An arginine flanked by glycines marks this site on a bacterial N-acetyltransferase. It sits in a loop that runs into the start of a helix, with two leucines to one side and a charged helix to the other.

The target: MSNEGLEIRHHDEGSQGEYRAHLSNSDKIGRLTWKKRGENVRVADHTLVPKEIGGRGIAAALVDALIKDARQEGFKIVPQCSYVEKKFDEHPEWSDLRAL

The starting nanobody: EVQLVESGGGLVQPGGSLRLSCAASGFKISQYAMSWVRQAPGKGLEWIGRIYFYGKINYNPSLKSLVTISRDNSKNTLYLQMNSLRAEDTATYYCARAGDVDFPDGIGDLEYWGQGTTVTVSS

The predicted pose of the binder on its target:
Amino acid sequence: MSNEGLEIRHHDEGSQGEYRAHLSNSDKIGRLTWKKRGENVRVADHTLVPKEIGGRGIAAALVDALIKDARQEGFKIVPQCSYVEKKFDEHPEWSDLRAL
Amino acid sequence: EVQLVESGGGLVQPGGSLRLSCAASGFKISQYAMSWVRQAPGKGLEWIGRIYFYGKINYNPSLKSLVTISRDNSKNTLYLQMNSLRAEDTATYYCARAGDVDFPDGIGDLEYWGQGTTVTVSS
Repeated sequence: MSNEGLEIRHHDEGSQGEYRAHLSNSDKIGRLTWKKRGENVRVADHTLVPKEIGGRGIAAALVDALIKDARQEGFKIVPQCSYVEKKFDEHPEWSDLRAL
Repeated sequence: EVQLVESGGGLVQPGGSLRLSCAASGFKISQYAMSWVRQAPGKGLEWIGRIYFYGKINYNPSLKSLVTISRDNSKNTLYLQMNSLRAEDTATYYCARAGDVDFPDGIGDLEYWGQGTTVTVSS
């Protein structure tokens, strides 16, 4: 999804993948990586936003894209990355998507 | 120089409405996440909500039905609309901007603060 110069692209390699946040006015890229666990779980293991594009909500946009895909595709999420874990803690409405 | 100046506070009756403004200078609010925070007398800080640069808004769930955050990028101004005000909404209201690191919602990443504007809800 893109708006106001932000586009989230998903690169899915099957056993792992990453969401990439692209800005129209910067070459810097935000990233959220995942690894597959079994058939229907993604382990969200890293969220990385360069400081040059920080403080804007890009990490939140990456998590939102992961959540949207989990709802649409039916997988659960292990929030191994501390950023994603805190987002789950702050969003009790996402609890049905959380795996251990 | 990053500066944030809140305005629009004052005395309002229970059930009333009020719109607060936050005029920003030294940066473009369209390029950052902006937050509203309040502090009732004798209480700690309470995060109200955040608008991300791409327009999505996250609210404190306990306040979501009472407030609306918006912005006017051409005026470099953030707004907080408050409706159906109650005595417990009496507080100093601050706008704030995050630093250079993304954090989850809340107040832990807020580096730049305005001076605040006081809202008193009293019959």

All structures and effects described here are model predictions, and none has been checked at the bench. The arginine is the target's Arg56, with residues numbered sequentially along each chain rather than by an antibody scheme. Every swap is in the binder, and each variant is compared with the template, the best design so far.

With Tyr52 to Phe introduced in CDR2, predicted affinity falls sharply. The tyrosine lies against the target's Gly57 and Ala60, whereas the variant cannot be placed reliably. Only the hydroxyl is removed, which suggests a polar role that the packing alone does not explain.

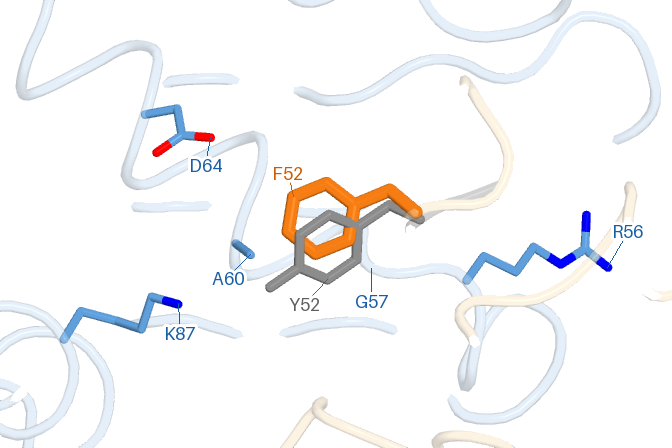
Tyr52 to Phe, old side chain gray and new orange, with target Gly57, Ala60 and Lys87 in blue. Only one of the repeated predictions is pictured each time, with dashes for its possible hydrogen bonds; the text goes by what most predictions agree on, which may be fewer bonds.

Tyr32 to Leu, in CDR1, registers as a predicted affinity gain and gives the new template. Ring and aliphatic chain alike only graze the target's Gly54, Gly55 and Arg56, so the contacts offer no reason.

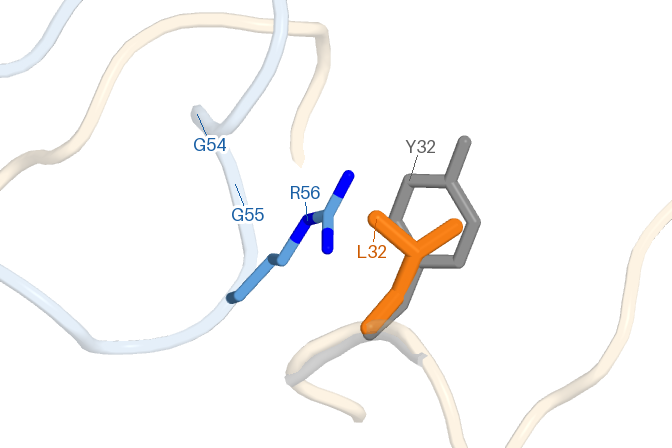
Tyr32 to Leu beside target Gly54, Gly55 and Arg56.

Think of Asn58 to Tyr, Phe103 to Tyr and Asp105 to Ser as a large downgrade to modelled binding. In the template, CDR2's Asn58 hydrogen-bonds to target His91, while in CDR3 Phe103 brushes target Tyr83 and Asp105 forms a salt bridge with target Lys87. The variant has no dependable pose. Losing those polar links is a plausible cause, but the swaps cannot be separated.

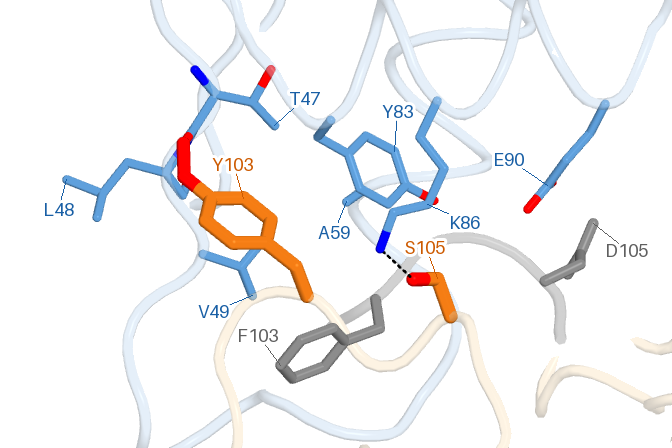
Asp105 to Ser and Phe103 to Tyr, with target Tyr83, Lys86 and Glu90.

Introduced into the template, Pro104 to Gln and Asp105 to Asn produce a large predicted loss in binding. The proline rests on the target's Tyr83, Lys86 and Lys87, and the aspartate pairs with that last lysine. Loosening CDR3 while removing its charge at this spot may be why no convincing complex emerges.

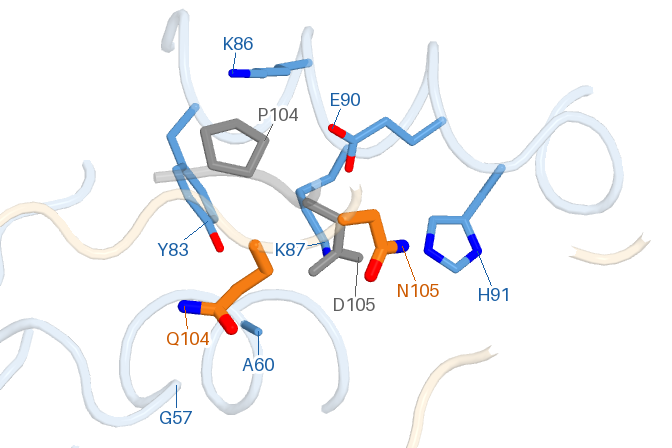
Pro104 to Gln and Asp105 to Asn near target Tyr83, Lys86 and Lys87.

With Tyr52 to Ser, Tyr54 to Lys and Asn58 to Gln, expected affinity drops steeply. Between them, the two CDR2 tyrosines cover the target's Glu4, Leu6, Gly57, Ala60 and Ala61, and both make hydrogen bonds, as does Asn58. The variant's placement is uncertain, but a short serine and a flexible lysine seem poor substitutes for flat rings.

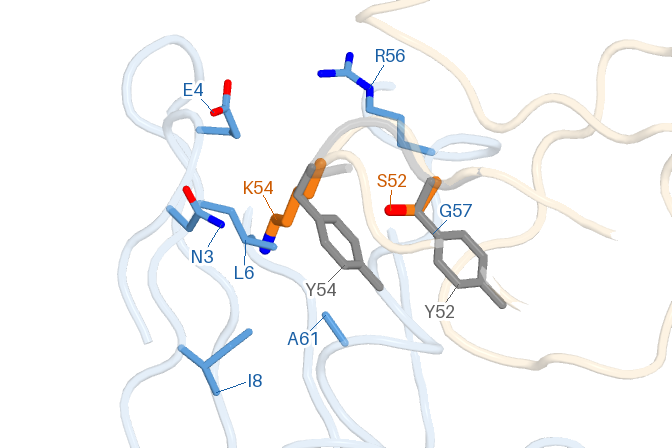
Tyr54 to Lys and Tyr52 to Ser, laid onto the template's pose, with target Leu6, Gly57 and Ala61.

Tyr54 to Gly with Asp102 to Tyr is flagged for a large predicted loss of affinity, and yields no trustworthy pose. Both original side chains hydrogen-bond to the target's backbone, Tyr54 at Gly57 and Ala61, and CDR3's Asp102 at Gly55, Ile58 and Ala59. A small carboxylate suits the exposed amides at a helix start in a way tyrosine probably cannot, though losing the ring at 54 could matter as much.

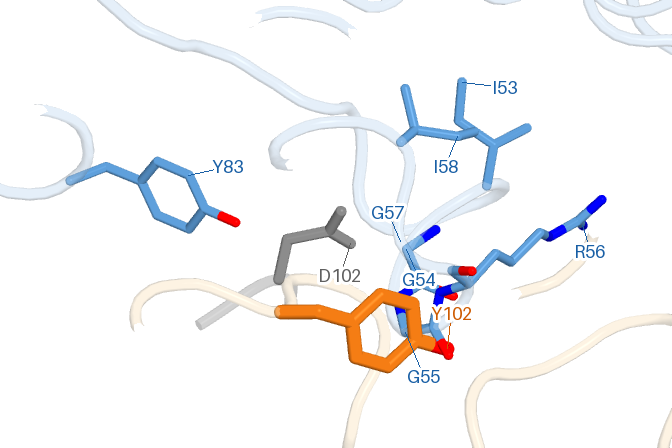
Asp102 to Tyr, overlaid on the template's pose, with target Gly55, Arg56 and Ile58.

Gln31 to Glu, Leu32 back to Tyr and Asn58 to Asp amount to a predicted upgrade in binding, and all three carry forward. The CDR1 positions remain marginal contacts. Asp58 keeps the hydrogen bond to target His91 and adds a salt bridge to target Lys87, despite lying near the like charge of target Glu90. The binder's Trp47 and Arg50 now engage that glutamate, while its Asp100 and Asp102 give up some contacts. Better charge pairing is a reasonable guess, although no swap is isolated.

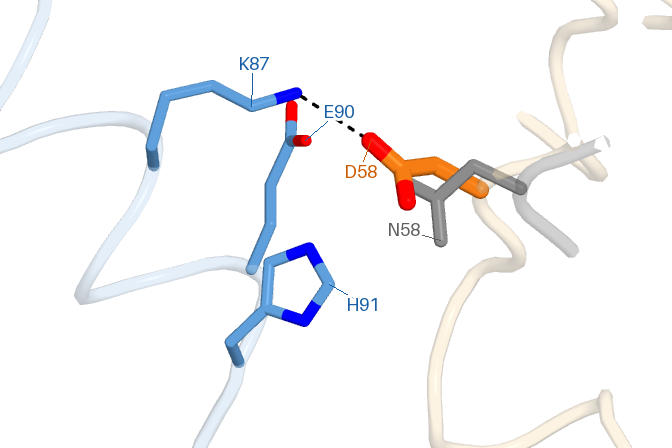
Asn58 to Asp with target Lys87, Glu90 and His91.

In this template, Tyr32 to Ser and Tyr54 to Arg produce a heavy loss in computed binding, leaving the complex ill defined. Tyr32 hardly meets the target, so suspicion falls on Tyr54, whose seat on target Leu6, Gly57 and Ala61 offers little to a positive charge.

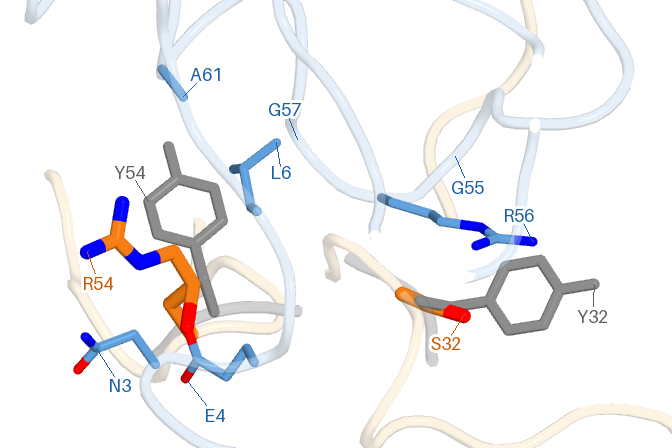
Tyr54 to Arg and Tyr32 to Ser near target Leu6, Gly55, Gly57 and Ala61.

With Phe53 to Leu and Asp102 to Gly introduced, predicted affinity plunges and no reliable pose remains. CDR2's Phe53 nestles among the target's Leu6, Leu23, Arg56 and Ile58, whereas Asp102 in this template only skims target Val49. Leucine may fill the greasy patch less well, or glycine may leave CDR3 too mobile.

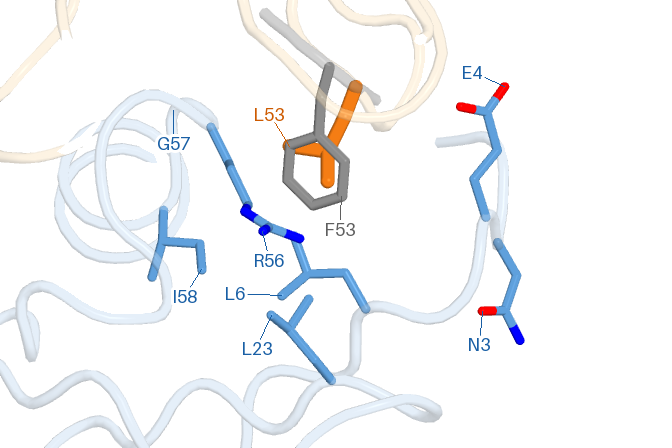
Phe53 to Leu among target Leu6, Leu23, Arg56 and Ile58.

Phe53 to Asp with Asp100 to Ser registers as a severe predicted affinity loss, without a credible complex. CDR3's Asp100 makes only glancing contact with target Lys51. The likelier cause is the carboxylate at 53, which would be costly to bury against the target's leucines.

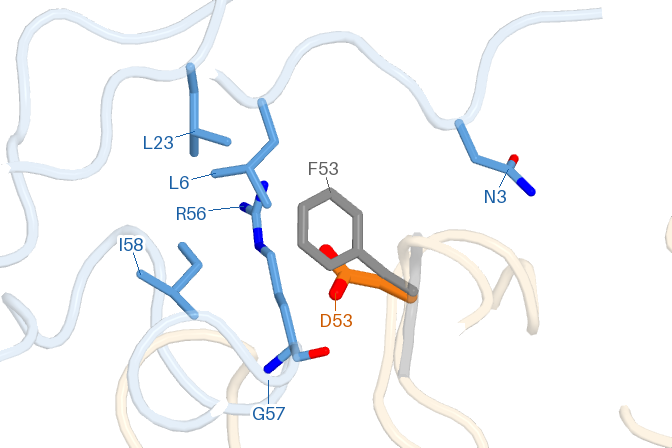
Phe53 to Asp, laid onto the template's pose, with target Leu6, Leu23 and Arg56.

Think of Phe53 to Met with Pro104 to Asn as a downgrade to predicted binding, though a less drastic one. Methionine retains the packing on target Leu6, Leu23 and Arg56 and the main-chain hydrogen bond to that arginine, but misses target Ile58. Asn104 loses the proline's contact with target Gly55. A long nonpolar chain apparently stands in for part of the ring, and either swap could carry the cost.

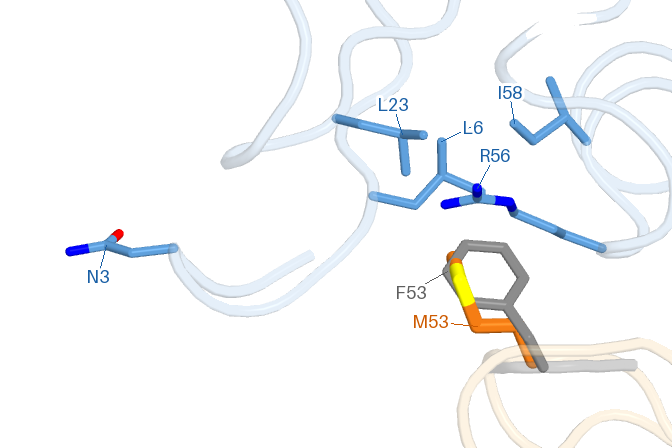
Phe53 to Met with target Leu6, Leu23, Arg56 and Ile58.

Introduced together, Tyr54 to Phe, Lys56 to Glu and Gly106 to Glu produce a large loss in modelled binding. Phe54 still packs but lacks the hydroxyl that bonds to the backbone of target Gly57 and Ala61. Glu56, in CDR2, forfeits the salt bridge to target Asp64. CDR3's Glu106 gains one with target Lys86, seemingly too little to compensate.

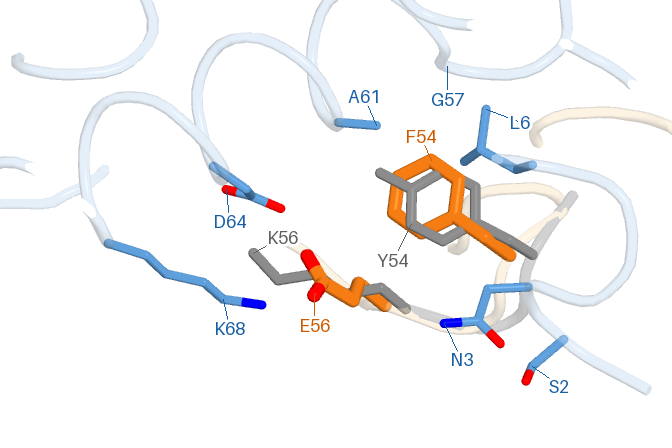
Tyr54 to Phe and Lys56 to Glu beside target Gly57, Ala61 and Asp64.

With Glu31 to Ser and Phe103 to Gly, predicted affinity rises, and this variant becomes the template. Position 31 still just brushes target Arg56. Glycine gives up the ring's packing on target Thr47, Ala59 and Tyr83, and neighbouring CDR3 contacts shift: Asp102 gains a hydrogen bond to the backbone of target Lys51, while Pro104 and Asp105 lose contacts. Perhaps the loop settles more easily without the ring, but the contacts do not establish that.

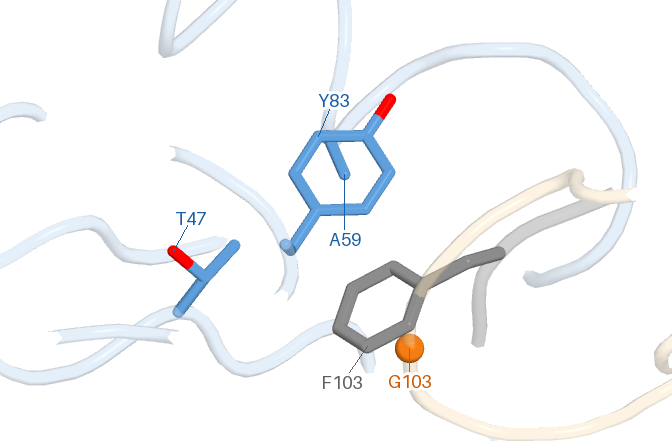
Phe103 to Gly with target Thr47, Ala59 and Tyr83.

Lys56 to His, Asp100 to Gln and Gly103 back to Phe are flagged for a predicted loss of affinity. Histidine, shorter and mostly neutral, drops the salt bridge to target Asp64, and Gln100 only skirts the target loop around Lys51. Phe103 packs again, on target Thr47, Leu48, Ala59 and Tyr83. The missing charge pair, the returning ring or both may be responsible.

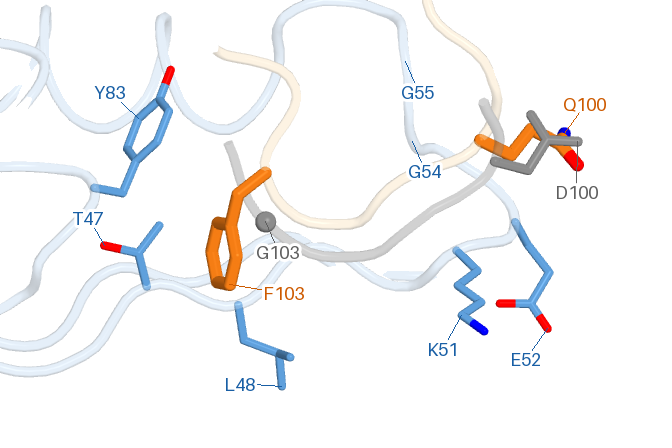
Gly103 to Phe and Asp100 to Gln near target Thr47, Leu48, Lys51 and Tyr83.

Tyr32 to Glu, Arg50 to Ser and Phe53 to Thr add up to a major downgrade in expected binding, with no secure placement. Position 32 is peripheral, but CDR2 loses both the arginine that pairs with target Glu90 and the ring covering target Leu6 and Leu23. Small polar side chains are unlikely to do either job.

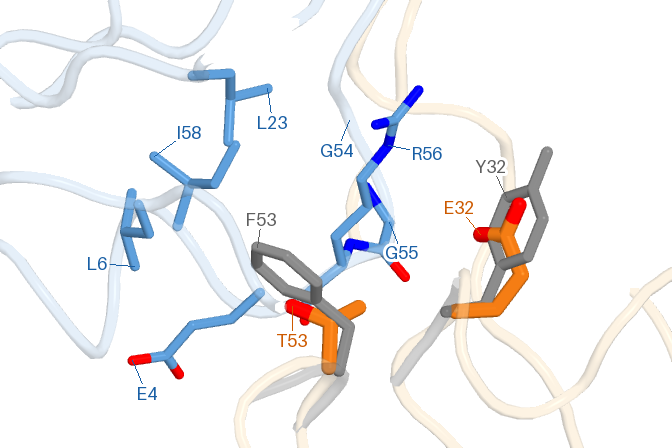
Phe53 to Thr and Tyr32 to Glu, overlaid on the template's pose, with target Leu6, Leu23, Gly55 and Arg56.

Introduced into the template's CDR3, Asp100 to Gln and Asp109 to Glu produce a predicted gain in binding, and both are kept. The longer, neutral Gln100 now lies against target Lys51, which the binder's Asp102 releases, and Pro104 meets target Lys86. Glu109, like the aspartate before it, makes no lasting contact. Gln100 is the tempting explanation, but it also appears in a losing variant, so any benefit may depend on its company.

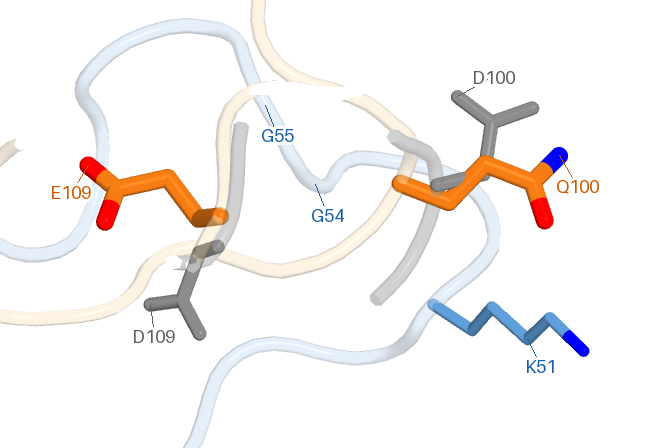
Asp100 to Gln and Asp109 to Glu, with target Lys51, Gly54 and Gly55.

With Ala33 to Tyr in CDR1, computed affinity falls a long way. The main-chain hydrogen bond to target Gly55 and the packing on target Arg56 both survive, and the tyrosine adds packing on that glycine. The contacts do not explain the loss, though crowding so near the target's backbone is possible.

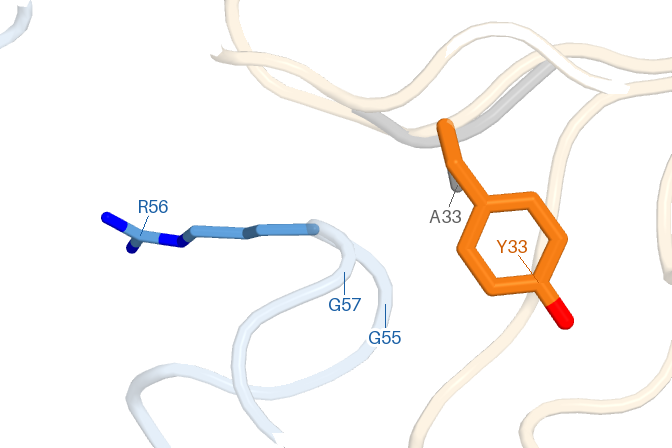
Ala33 to Tyr beside target Gly55, Arg56 and Gly57.

The best design overall differs from the start by Gln31 to Ser, Asn58 to Asp, Asp100 to Gln, Phe103 to Gly and Asp109 to Glu. It ranks far above the start in predicted binding, and its interface is modelled with confidence.

Its sequence: EVQLVESGGGLVQPGGSLRLSCAASGFKISSYAMSWVRQAPGKGLEWIGRIYFYGKIDYNPSLKSLVTISRDNSKNTLYLQMNSLRAEDTATYYCARAGQVDGPDGIGELEYWGQGTTVTVSS

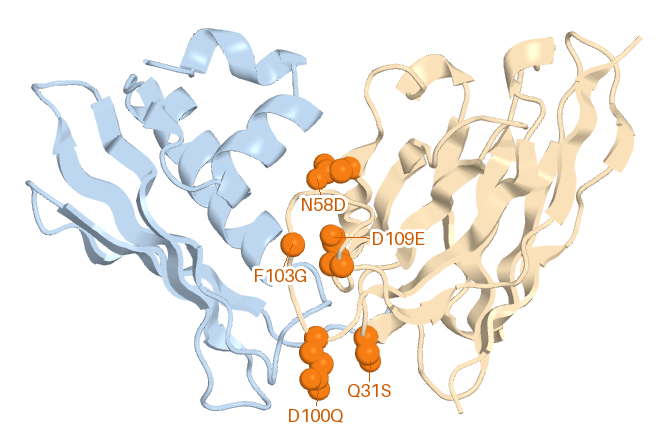
The final complex, target pale blue and binder pale orange, with side chains that differ from the start as orange spheres.

The predictions favor a binder that holds the backbone of the target's glycine-rich loop. A small Ala33 and Phe53 make main-chain hydrogen bonds to target Gly55 and Arg56 respectively, and Asp102 offers a carboxylate where that loop becomes a helix. CDR2 supplies the aromatics: Phe53 over the target's leucines, and Tyr52 and Tyr54 with their hydroxyls intact. Around them, the favored charges are Lys56 opposite target Asp64, Asp58 opposite target Lys87 and Arg50 opposite target Glu90. In CDR3 the preferred combination includes Gln100, Gly103 and Pro104, though these, like most positions, are judged only in combined swaps. The clearest things to avoid are a bulky ring at 33 and loss of the hydroxyl at 52, and every variant that replaces Phe53, Tyr54, Lys56 or Asp102 is also predicted to bind less well.